The target is an HK97 gp10 family phage protein from the TACK group. Its site is a face of β-strands with an adjoining loop, where tyrosines lie among charged side chains, many of them arginines.

Target sequence: MSRLTEVLKLVREILGEHEPIIEVIEHSLRDDREYLNIKMTIERKNAVIMIREYVREGNIVAYGYYFRTAGHEEWWDNRPHHREVPTYPDHEHVDGKIEPLKGRSIEEFLRHLGELLEE

Starting design, a helical minibinder of 83 residues: MSLKEALNEKLKALQEEREKSGEEEPSANDYIDIFEVAITSEEYEGIDQEIRDIYFDLIDEAIDEGISLEEFVELFEEAVEEQ

Computed backbone of the complex, before any changes:
């Protein structure tokens, strides 16, 4: 099962009630390497979600999970630019601030979004 | 903006970020950022599939060997110019 299929299954399970419009920007799969880039919009909430992963031998080597609505923007990534956070290189950006991330997965990100969208 | 200009703009931005953070070597995210600029450009669909496949394959080699971001961009640009 491709990582893309796993991610889309989770999106449907966790955010399906919000009826996201899903666009696969790019999906490249060769041998044990997979790049995926997905854009989703939830029109009723004026929300944009972007999911990017590069997977190598079953390990997520690089990721970026982005969420934006009116007045709120956050993203989680593992860029090694913030040595000061205890979860380095993993961290999150919340409304322009850098905060620690506690080994969160795409599933946790999507569930977090589900809670934000219930407001 | 042309593909070449977009790639070089991204390269410069990533080098500046590394200098600010004190990182000496590129991360996997840096190579993916450059790859992403390429695949989202208007010119990308006009590039031969063979070259696009080769560039995807180059990501792992770049990560493993630690090639410079400048070289990663140059290898792609050279391949495109030769098609």
């Amino acid at each position: 099962m491709s990582r893309l299929t796993e991610v889309l299954k989770l999106v449907r399970e966790i955010l399906g009630e919000h009826e996201p419009i899903i666009e696969v920007i790019e999906h490249s799969l060769r041998d044990d390497r997979e790049y995926l880039n997905i854009k989703m919009t939830i029109e009723r909430k004026n929300a944009v979600i972007m999911i990017r992963e590069y997977v190598r031998e079953g390990n997520i080597v690089a990721y970026g999970y982005y969420f934006r609505t009116a007045g709120h923007e956050e993203w989680w990534d593992n860029r090694p630019h913030h040595r000061e956070v205890p979860t380095y290189p993993d961290h999150e950006h919340v409304d322009g601030k850098i905060e620690p991330l506690k080994g969160r997965s795409i599933e946790e990100f999507l569930r977090h979004l589900g809670e934000l969208l219930e407001e | 903006m042309s593909l070449k200009e977009a790639l070089n703009e991204k390269l410069k931005a990533l080098q500046e970020e590394r200098e600010k953070s004190g990182e000496e070597e590129p991360s996997a995210n840096d190579y993916i950022d450059i790859f992403e600029v390429a695949i989202t450009s208007e010119e990308y669909e006009g590039i031969d599939q063979e070259i696009r496949d080769i560039y995807f394959d180059l990501i792992d080699e770049a990560i493993d060997e630690g090639i410079s971001l400048e070289e990663f961009v140059e290898l792609f640009e050279e391949a495109v110019e030769e098609q």

Binder helices 2 and 4 lie across the target's strands around Tyr35 and Tyr54, while helix 1 and the following loop approach target Pro80 and His81. All structures and changes in binding here come from computation, not measurement. Each mutant is made from the running best and compared with it. Edited residues belong to the binder, and the partners they touch belong to the target.

## Mutant 1: positions 21 and 56

Ser21→Arg/Phe56→Asn changes a serine resting against target His81 and a helix 4 ring nestled among Ser28, Arg30, Arg33, Tyr35 and Tyr54. The pair is predicted to be very harmful, so the starting design stays. The mutant cannot be placed reliably on the target. Loss of the ring's broad nonpolar surface is a likely cause, though Arg21 may contribute.

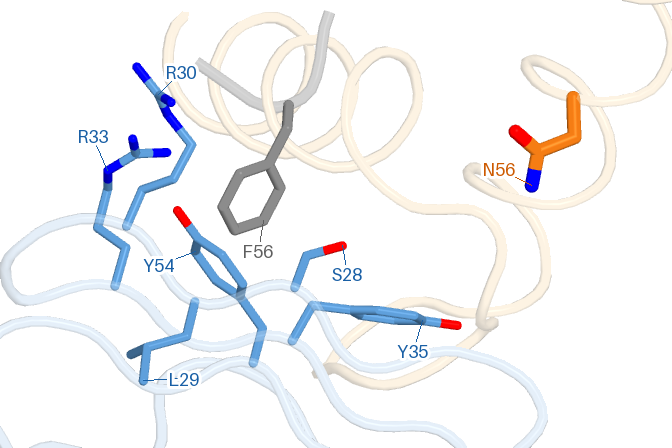
Phe56→Asn laid onto the earlier pose, with the old side chain gray, the new one orange, and target residues, including Tyr35 and Tyr54, blue. In every panel, a dashed line is a polar contact in that particular model; the discussion ignores those that don't recur across predictions.

## Mutant 2: positions 35 and 60

In Phe35→Leu/Asp60→Pro, the old ring touches target Tyr35, while the aspartate pairs with Arg33 and Arg56 and hydrogen-bonds to Tyr54. The modelled interface deteriorates, and neither edit is kept. Leu35 finds no lasting partner, and Pro60 only grazes Tyr54 and Arg56. Proline, which lacks a backbone NH, may also strain helix 4.

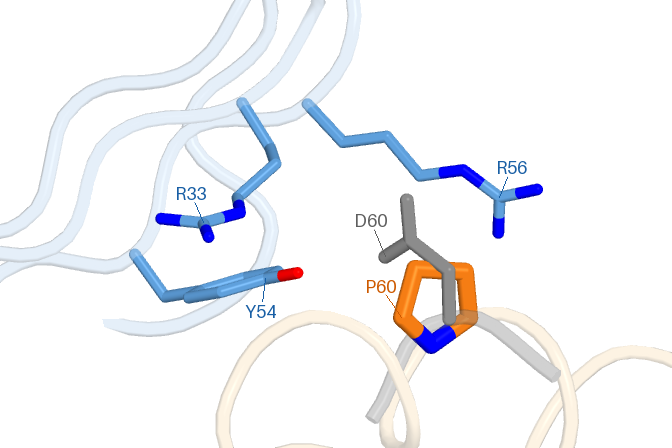
Asp60→Pro with target Arg33, Tyr54 and Arg56.

## Mutant 3: positions 27, 29, 32 and 36

Ser27→Asp/Asn29→His/Ile32→Leu/Glu36→Asp alters helix 2 and the preceding loop. Ser27 touches target Pro80; Asn29 hydrogen-bonds to Arg52 and Asn78; Ile32 lies against Tyr35, Arg52 and Tyr54; and Glu36 bonds to Tyr35, Asn37 and Arg52. Predicted affinity is higher, and this becomes the running best.

His29 keeps the hydrogen bonds and adds contact with target Tyr63, while Asp27 bonds to His81. Leu32 retains both tyrosines, Asp36 retains the glutamate's partners, and binder Asp30 gains a salt bridge to target Arg79. The gain may come from a closer fit around a preserved polar network, but no single edit can be credited.

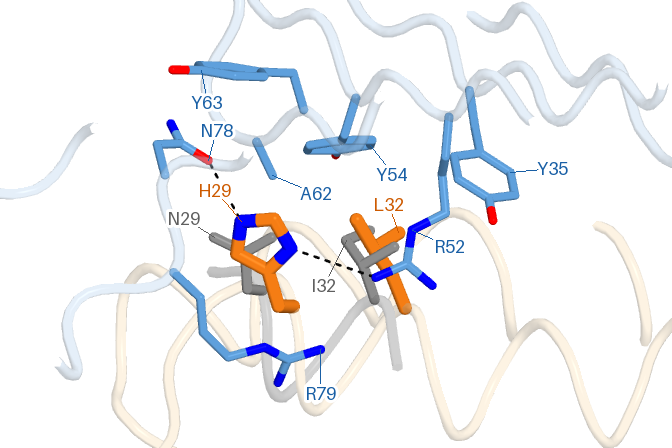
Asn29→His/Ile32→Leu with target Tyr35, Arg52, Tyr54, Tyr63 and Asn78.

## Mutant 4: positions 17, 29, 32 and 60

Glu17→His/His29→Leu/Leu32→Gln/Asp60→Trp involves a faint contact with target His81, His29's bonds to Arg52 and Asn78, Leu32's seat on the tyrosines, and Asp60's salt bridges. This is expected to be a much weaker binder and is dropped. No dependable bound arrangement emerges. Leucine cannot make histidine's hydrogen bonds, and glutamine puts a polar group against the rings, so several edits could be responsible.

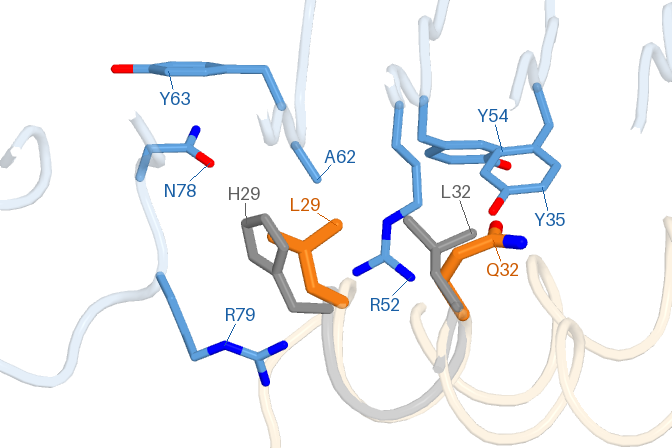
His29→Leu/Leu32→Gln laid onto the earlier pose, with target Tyr35, Arg52, Tyr54 and Asn78.

## Mutant 5: positions 39 and 60

In Ile39→Val/Asp60→Ile, the old isoleucine touches target Glu26. Asp60 bonds to Arg33, Arg56 and Tyr54 and lies near target Asp32. The modelled interface improves, and both edits are carried forward.

Val39 still reaches Glu26, and Ile60 leans on Arg30 and Arg33. Binder Phe35 and binder Arg52 also engage target Glu26, and Phe56 extends to target Leu29. Arginine has a nonpolar stem; covering it while relieving repulsion from target Asp32 may outweigh the lost polar bonds.

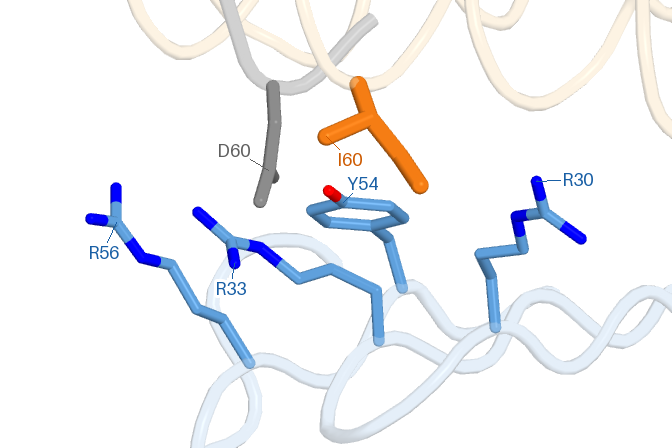
Asp60→Ile with target Arg30, Arg33, Tyr54 and Arg56.

## Mutant 6: positions 21, 29, 44 and 60

Next comes Ser21→Tyr/His29→Asn/Tyr44→Val/Ile60→Ser. Ser21 and Tyr44 brush target His81 and Glu26 respectively, His29 bonds to Arg52 and Asn78, and Ile60 covers Arg30 and Arg33. The set is predicted to be harmless, but without a gain it is not adopted. Tyr21 meets His81 and His82, Asn29 preserves the hydrogen bonds, Val44 has no stable partner, and Ser60 bonds to Arg56. Gains and losses may cancel.

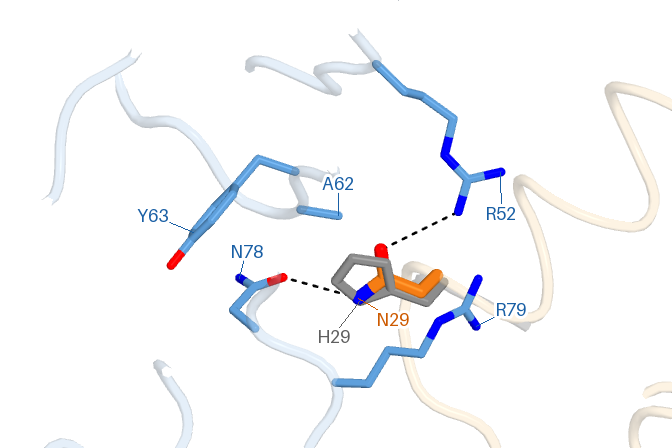
His29→Asn with target Arg52, Tyr63, Asn78 and Arg79.

## Mutant 7: positions 23 and 47

Glu23→Ile/Ile47→Lys changes two loop residues. Glu23 forms a salt bridge with target Arg83, while Ile47 has no regular partner. The pair is predicted to be helpful and joins the running best. Ile23 now rests on target His81, binder Asp53 gains contact with target Arg30, and Lys47 stays unengaged. Nonpolar contact with the histidine ring is a plausible reason, although an indirect effect of Lys47 remains possible.

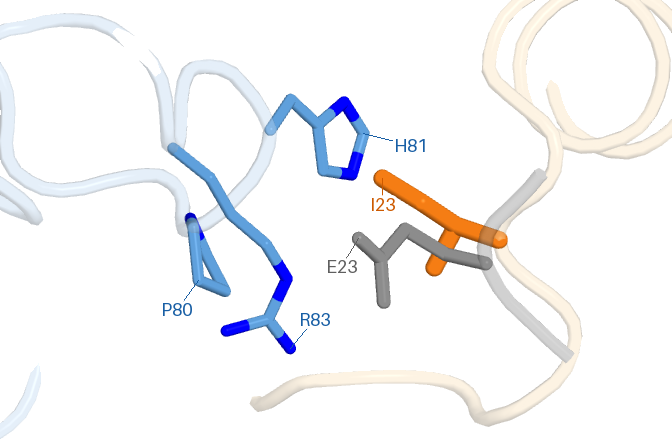
Glu23→Ile with target Pro80, His81 and Arg83.

## Mutant 8: positions 32, 36, 57 and 60

Leu32→Arg/Asp36→Asn/Asp57→Pro/Ile60→Val replaces the leucine on the target's tyrosines, the acids paired with Arg52 and Arg30, and the isoleucine beside Arg30 and Arg33. Predicted affinity is far lower, and the mutant is discarded. Its position on the target is uncertain. Removing acids and adding arginine probably suits this positively charged site poorly, and proline may distort helix 4.

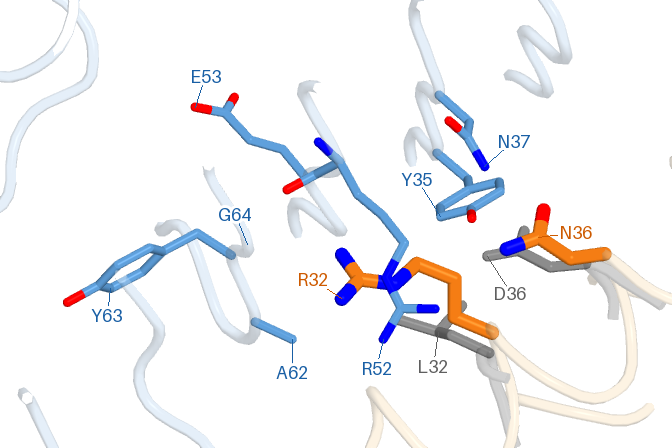
Leu32→Arg/Asp36→Asn laid onto the earlier pose, with target Tyr35, Asn37 and Arg52.

## Mutant 9: positions 17, 35, 56 and 60

Before Glu17→Asp/Phe35→Thr/Phe56→Trp/Ile60→Ala, Glu17 skims target His81, Phe35 touches Glu26 and Tyr35, Phe56 spans the patch from Ser28 to the tyrosines, and Ile60 covers Arg30 and Arg33. The edits are expected to hurt greatly and are left behind. Asp17 bonds to His81 and Trp56 keeps most of the old ring's partners, but Thr35 disengages and Ala60 reaches only Arg33. Shrinking these flanking side chains may matter as much as enlarging the ring.

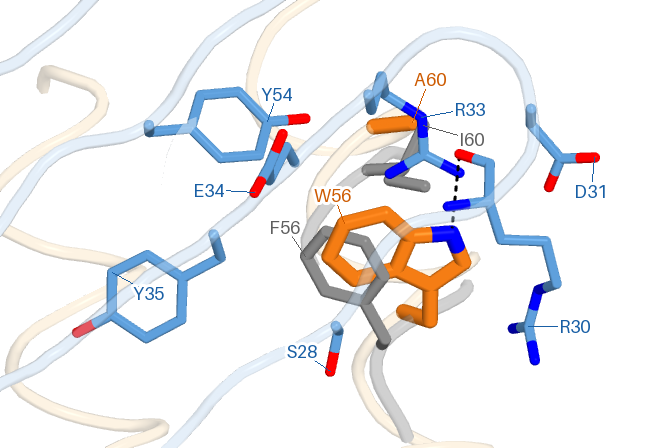
Phe56→Trp/Ile60→Ala with target Arg30, Arg33, Tyr35 and Tyr54.

## Mutant 10: positions 30, 32, 39 and 60

Asp30→Gly/Leu32→Ile/Val39→Pro/Ile60→Val acts, in order, on contacts with target Arg79, the tyrosine pair, Glu26, and Arg30 and Arg33. The modelled interface deteriorates sharply, so the running best stands. There is no trustworthy placement to inspect. Glycine and proline both disfavor helices, and together they may unsettle helix 2.

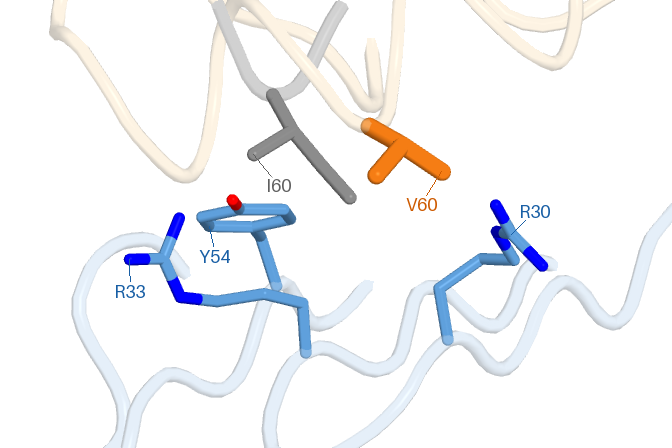
Ile60→Val laid onto the earlier pose, with target Arg30, Arg33 and Tyr54.

## Mutant 11: positions 21 and 40

Ser21→Tyr/Thr40→Ser changes residues in glancing contact with target His81 and Ile25 respectively. Predicted affinity is about the same, and the edits are not retained. Tyr21 lies against His81 and His82, while Ser40 has no persistent contact. Extra surface at this edge seems to add little.

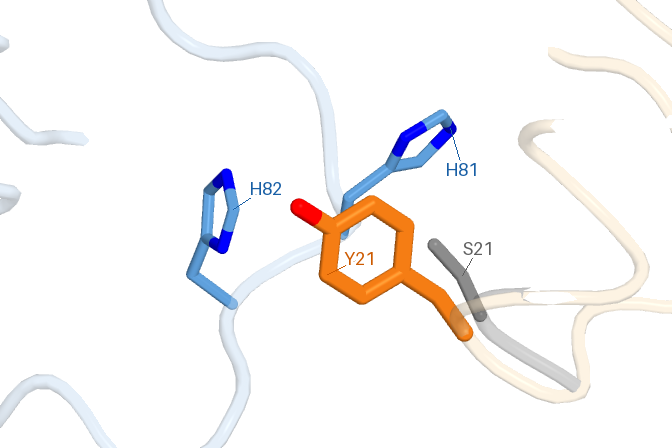
Ser21→Tyr with target His81 and His82.

## Mutant 12: positions 32, 36, 56 and 64

In Leu32→Phe/Asp36→Leu/Phe56→Asp/Asp64→Ser, the old Leu32 and Phe56 share target Tyr35 and Tyr54. Asp36 pairs with Arg52, and Asp64 with Arg33 and Arg56. The combination is predicted to be severely harmful and is rejected. The model settles on no convincing complex, plausibly because a charge replaces the central ring while two salt-bridging acids disappear.

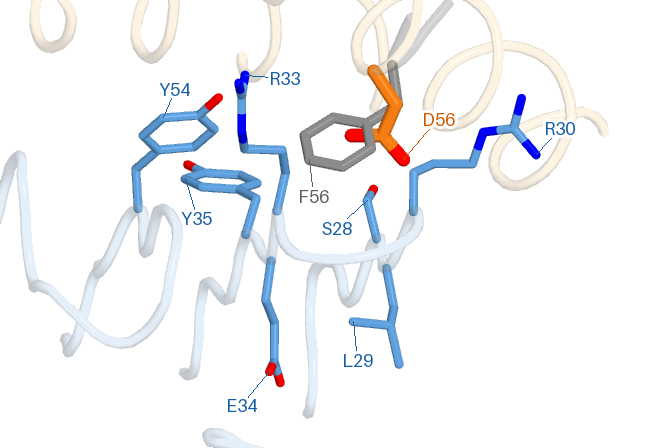
Phe56→Asp laid onto the earlier pose, with target Arg30, Arg33, Tyr35 and Tyr54.

## Mutant 13: positions 21 and 48

Ser21→Tyr/Asp48→Glu alters the serine near target His81 and a loop acid with no consistent partner. This is expected to be a weaker binder and is set aside. Tyr21 again meets His81 and His82, and Glu48 stays free, but binder Val39 and Tyr44 lose hold of target Glu26. Since Tyr21 is tolerated in mutant 11, suspicion falls on Glu48, though its own contacts offer no explanation.

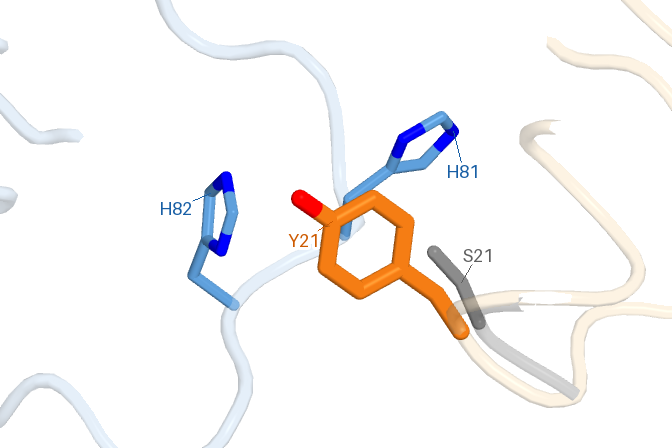
Ser21→Tyr beside target His81 and His82.

## Mutant 14: positions 21 and 67

Ser21→Tyr/Ile67→Val combines the same edit near target His81 with the trimming of a loop residue that does not steadily touch the target. The modelled interface is about as good as before, and the running best is unchanged. Tyr21 reaches both histidines and Val67 remains unengaged, again suggesting that this added ring earns little.

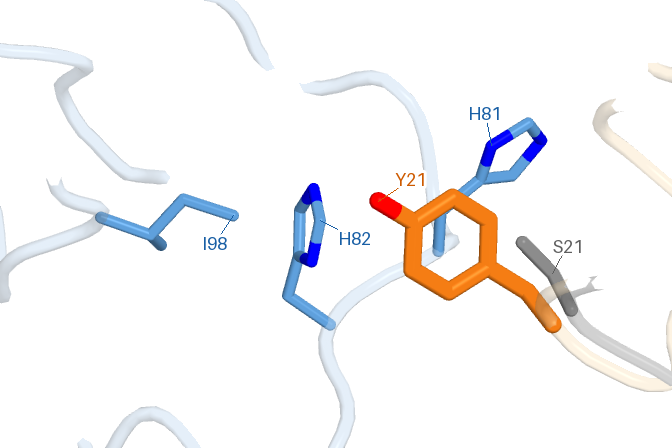
Ser21→Tyr with target His81, His82 and Ile98.

## Mutant 15: positions 29 and 36

His29→Ser/Asp36→Glu returns to helix 2. His29 bonds to target Arg52 and Asn78 and touches Ala62, Tyr63 and Arg79, while Asp36 bonds to Tyr35, Asn37 and Arg52. The pair is expected to hurt and is not kept. Ser29 touches only Arg79, and Glu36 lacks the bond to Tyr35. Serine is probably too short to bond where histidine and asparagine do, though the longer acid may share the cost.

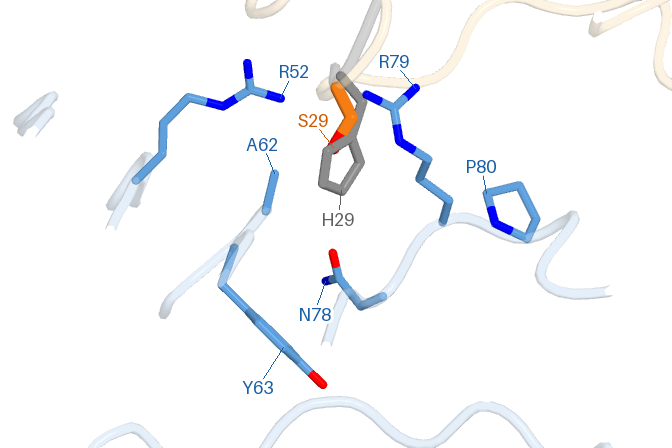
His29→Ser with target Arg52, Tyr63, Asn78 and Arg79.

## Mutant 16: positions 17, 53, 56 and 57

Glu17→Arg/Asp53→Ser/Phe56→Met/Asp57→Phe replaces an acid near target His81, two acids at Arg30, and the ring spanning the strands. Predicted affinity is much lower, and nothing is carried forward. Met56 reaches only Ser28 and Tyr35, Ser53 and Phe57 offer Arg30 no countercharge, and Arg17 sits near target Arg79. Reduced coverage and poorer charge matching probably add up.

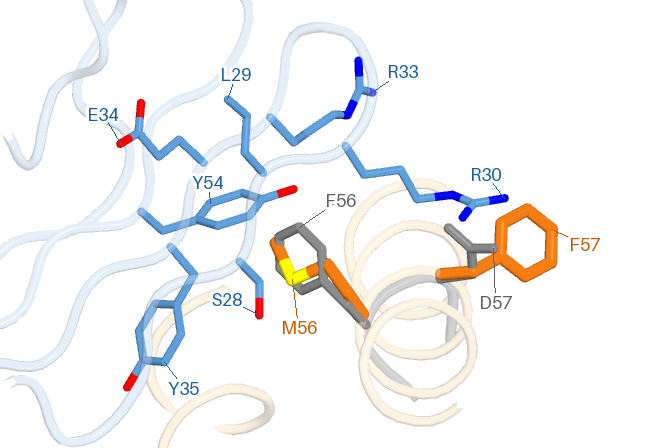
Phe56→Met/Asp57→Phe with target Ser28, Arg30, Tyr35 and Tyr54.

## Mutant 17: positions 29, 32, 36 and 57

His29→Gln/Leu32→Ile/Asp36→Asn/Asp57→Ser changes two partners of target Arg52, the leucine on the tyrosines, and the acid paired with Arg30. A far weaker binder is expected, and the mutant is dropped. Its docking is too uncertain to read contacts from. As in mutant 8, both Asp36 and Asp57 lose their charge, which suggests, without proving, that their salt bridges matter.

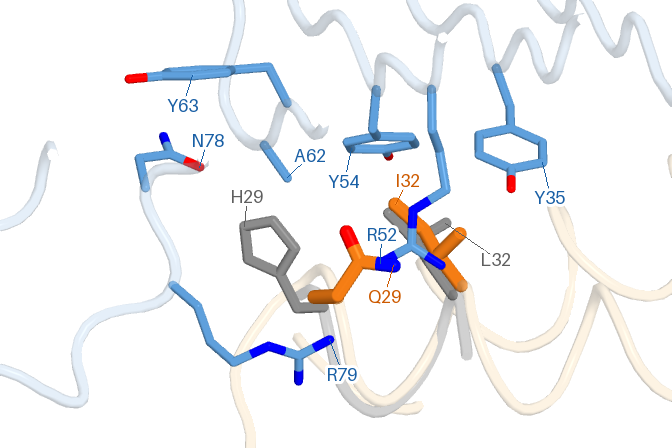
His29→Gln/Leu32→Ile laid onto the earlier pose, with target Tyr35, Arg52, Tyr54 and Asn78.

## Mutant 18: positions 35, 53, 60 and 63

Before Phe35→Asn/Asp53→Arg/Ile60→Phe/Ile63→Trp, Phe35 touches target Glu26 and Tyr35, Asp53 touches Arg30, Ile60 covers Arg30 and Arg33, and Ile63 meets Tyr54. The modelled interface deteriorates greatly, and the edits are discarded. Asn35 bonds to Glu26, Arg53 has no settled partner, Phe60 meets Arg33 and Tyr54, and Trp63 meets Tyr54 and Val61. Binder Asp36 and Tyr44 lose their bonds to target Asn37 and Glu26. The bulky rings may shift the binder, and target Arg30 may repel Arg53.

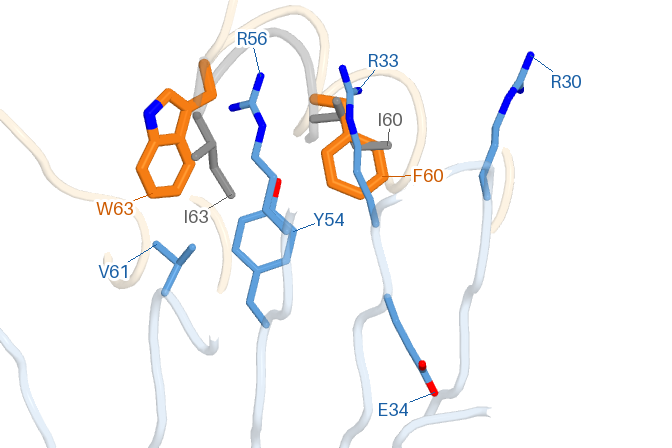
Ile60→Phe/Ile63→Trp with target Arg30, Arg33, Tyr54 and Val61.

## The resulting design

The overall best is mutant 7, which includes the edits of mutants 3 and 5. Its interface is modelled with confidence, and it is predicted to bind far better than the start.

Final sequence: MSLKEALNEKLKALQEEREKSGIEEPDAHDYLDIFDVAVTSEEYEGKDQEIRDIYFDLIIEAIDEGISLEEFVELFEEAVEEQ

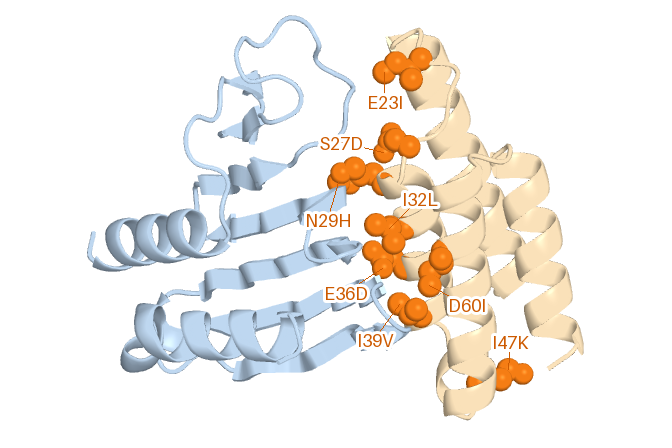
The final complex, with the target pale blue, the binder pale orange, and side chains that differ from the start as orange spheres.

The predictions favor a nonpolar center over target Tyr35 and Tyr54, supplied by binder Leu32, Phe35, Phe56 and Ile63. Phenylalanine at 56 reaches especially widely, and every mutant replacing it fares far worse, though always alongside other edits. At the margins, the favored design sets Ile60 against target Arg30 and Arg33, Ile23 against His81, and Val39 and Tyr44 against Glu26.

Around that center, the predictions favor acids facing the target's arginines: binder Asp30, Asp33 and Asp36 toward Arg79 and Arg52, Asp57 toward Arg30, and Asp64 toward Arg33 and Arg56. Binder position 29 suits a side chain that can hydrogen-bond to target Arg52 and Asn78, such as histidine or asparagine. They disfavor combinations that put polar or charged groups in the center, shrink Phe35, crowd positions 60 and 63 with large rings, bring positive charge near the arginines, or place proline or glycine in the contacting helices.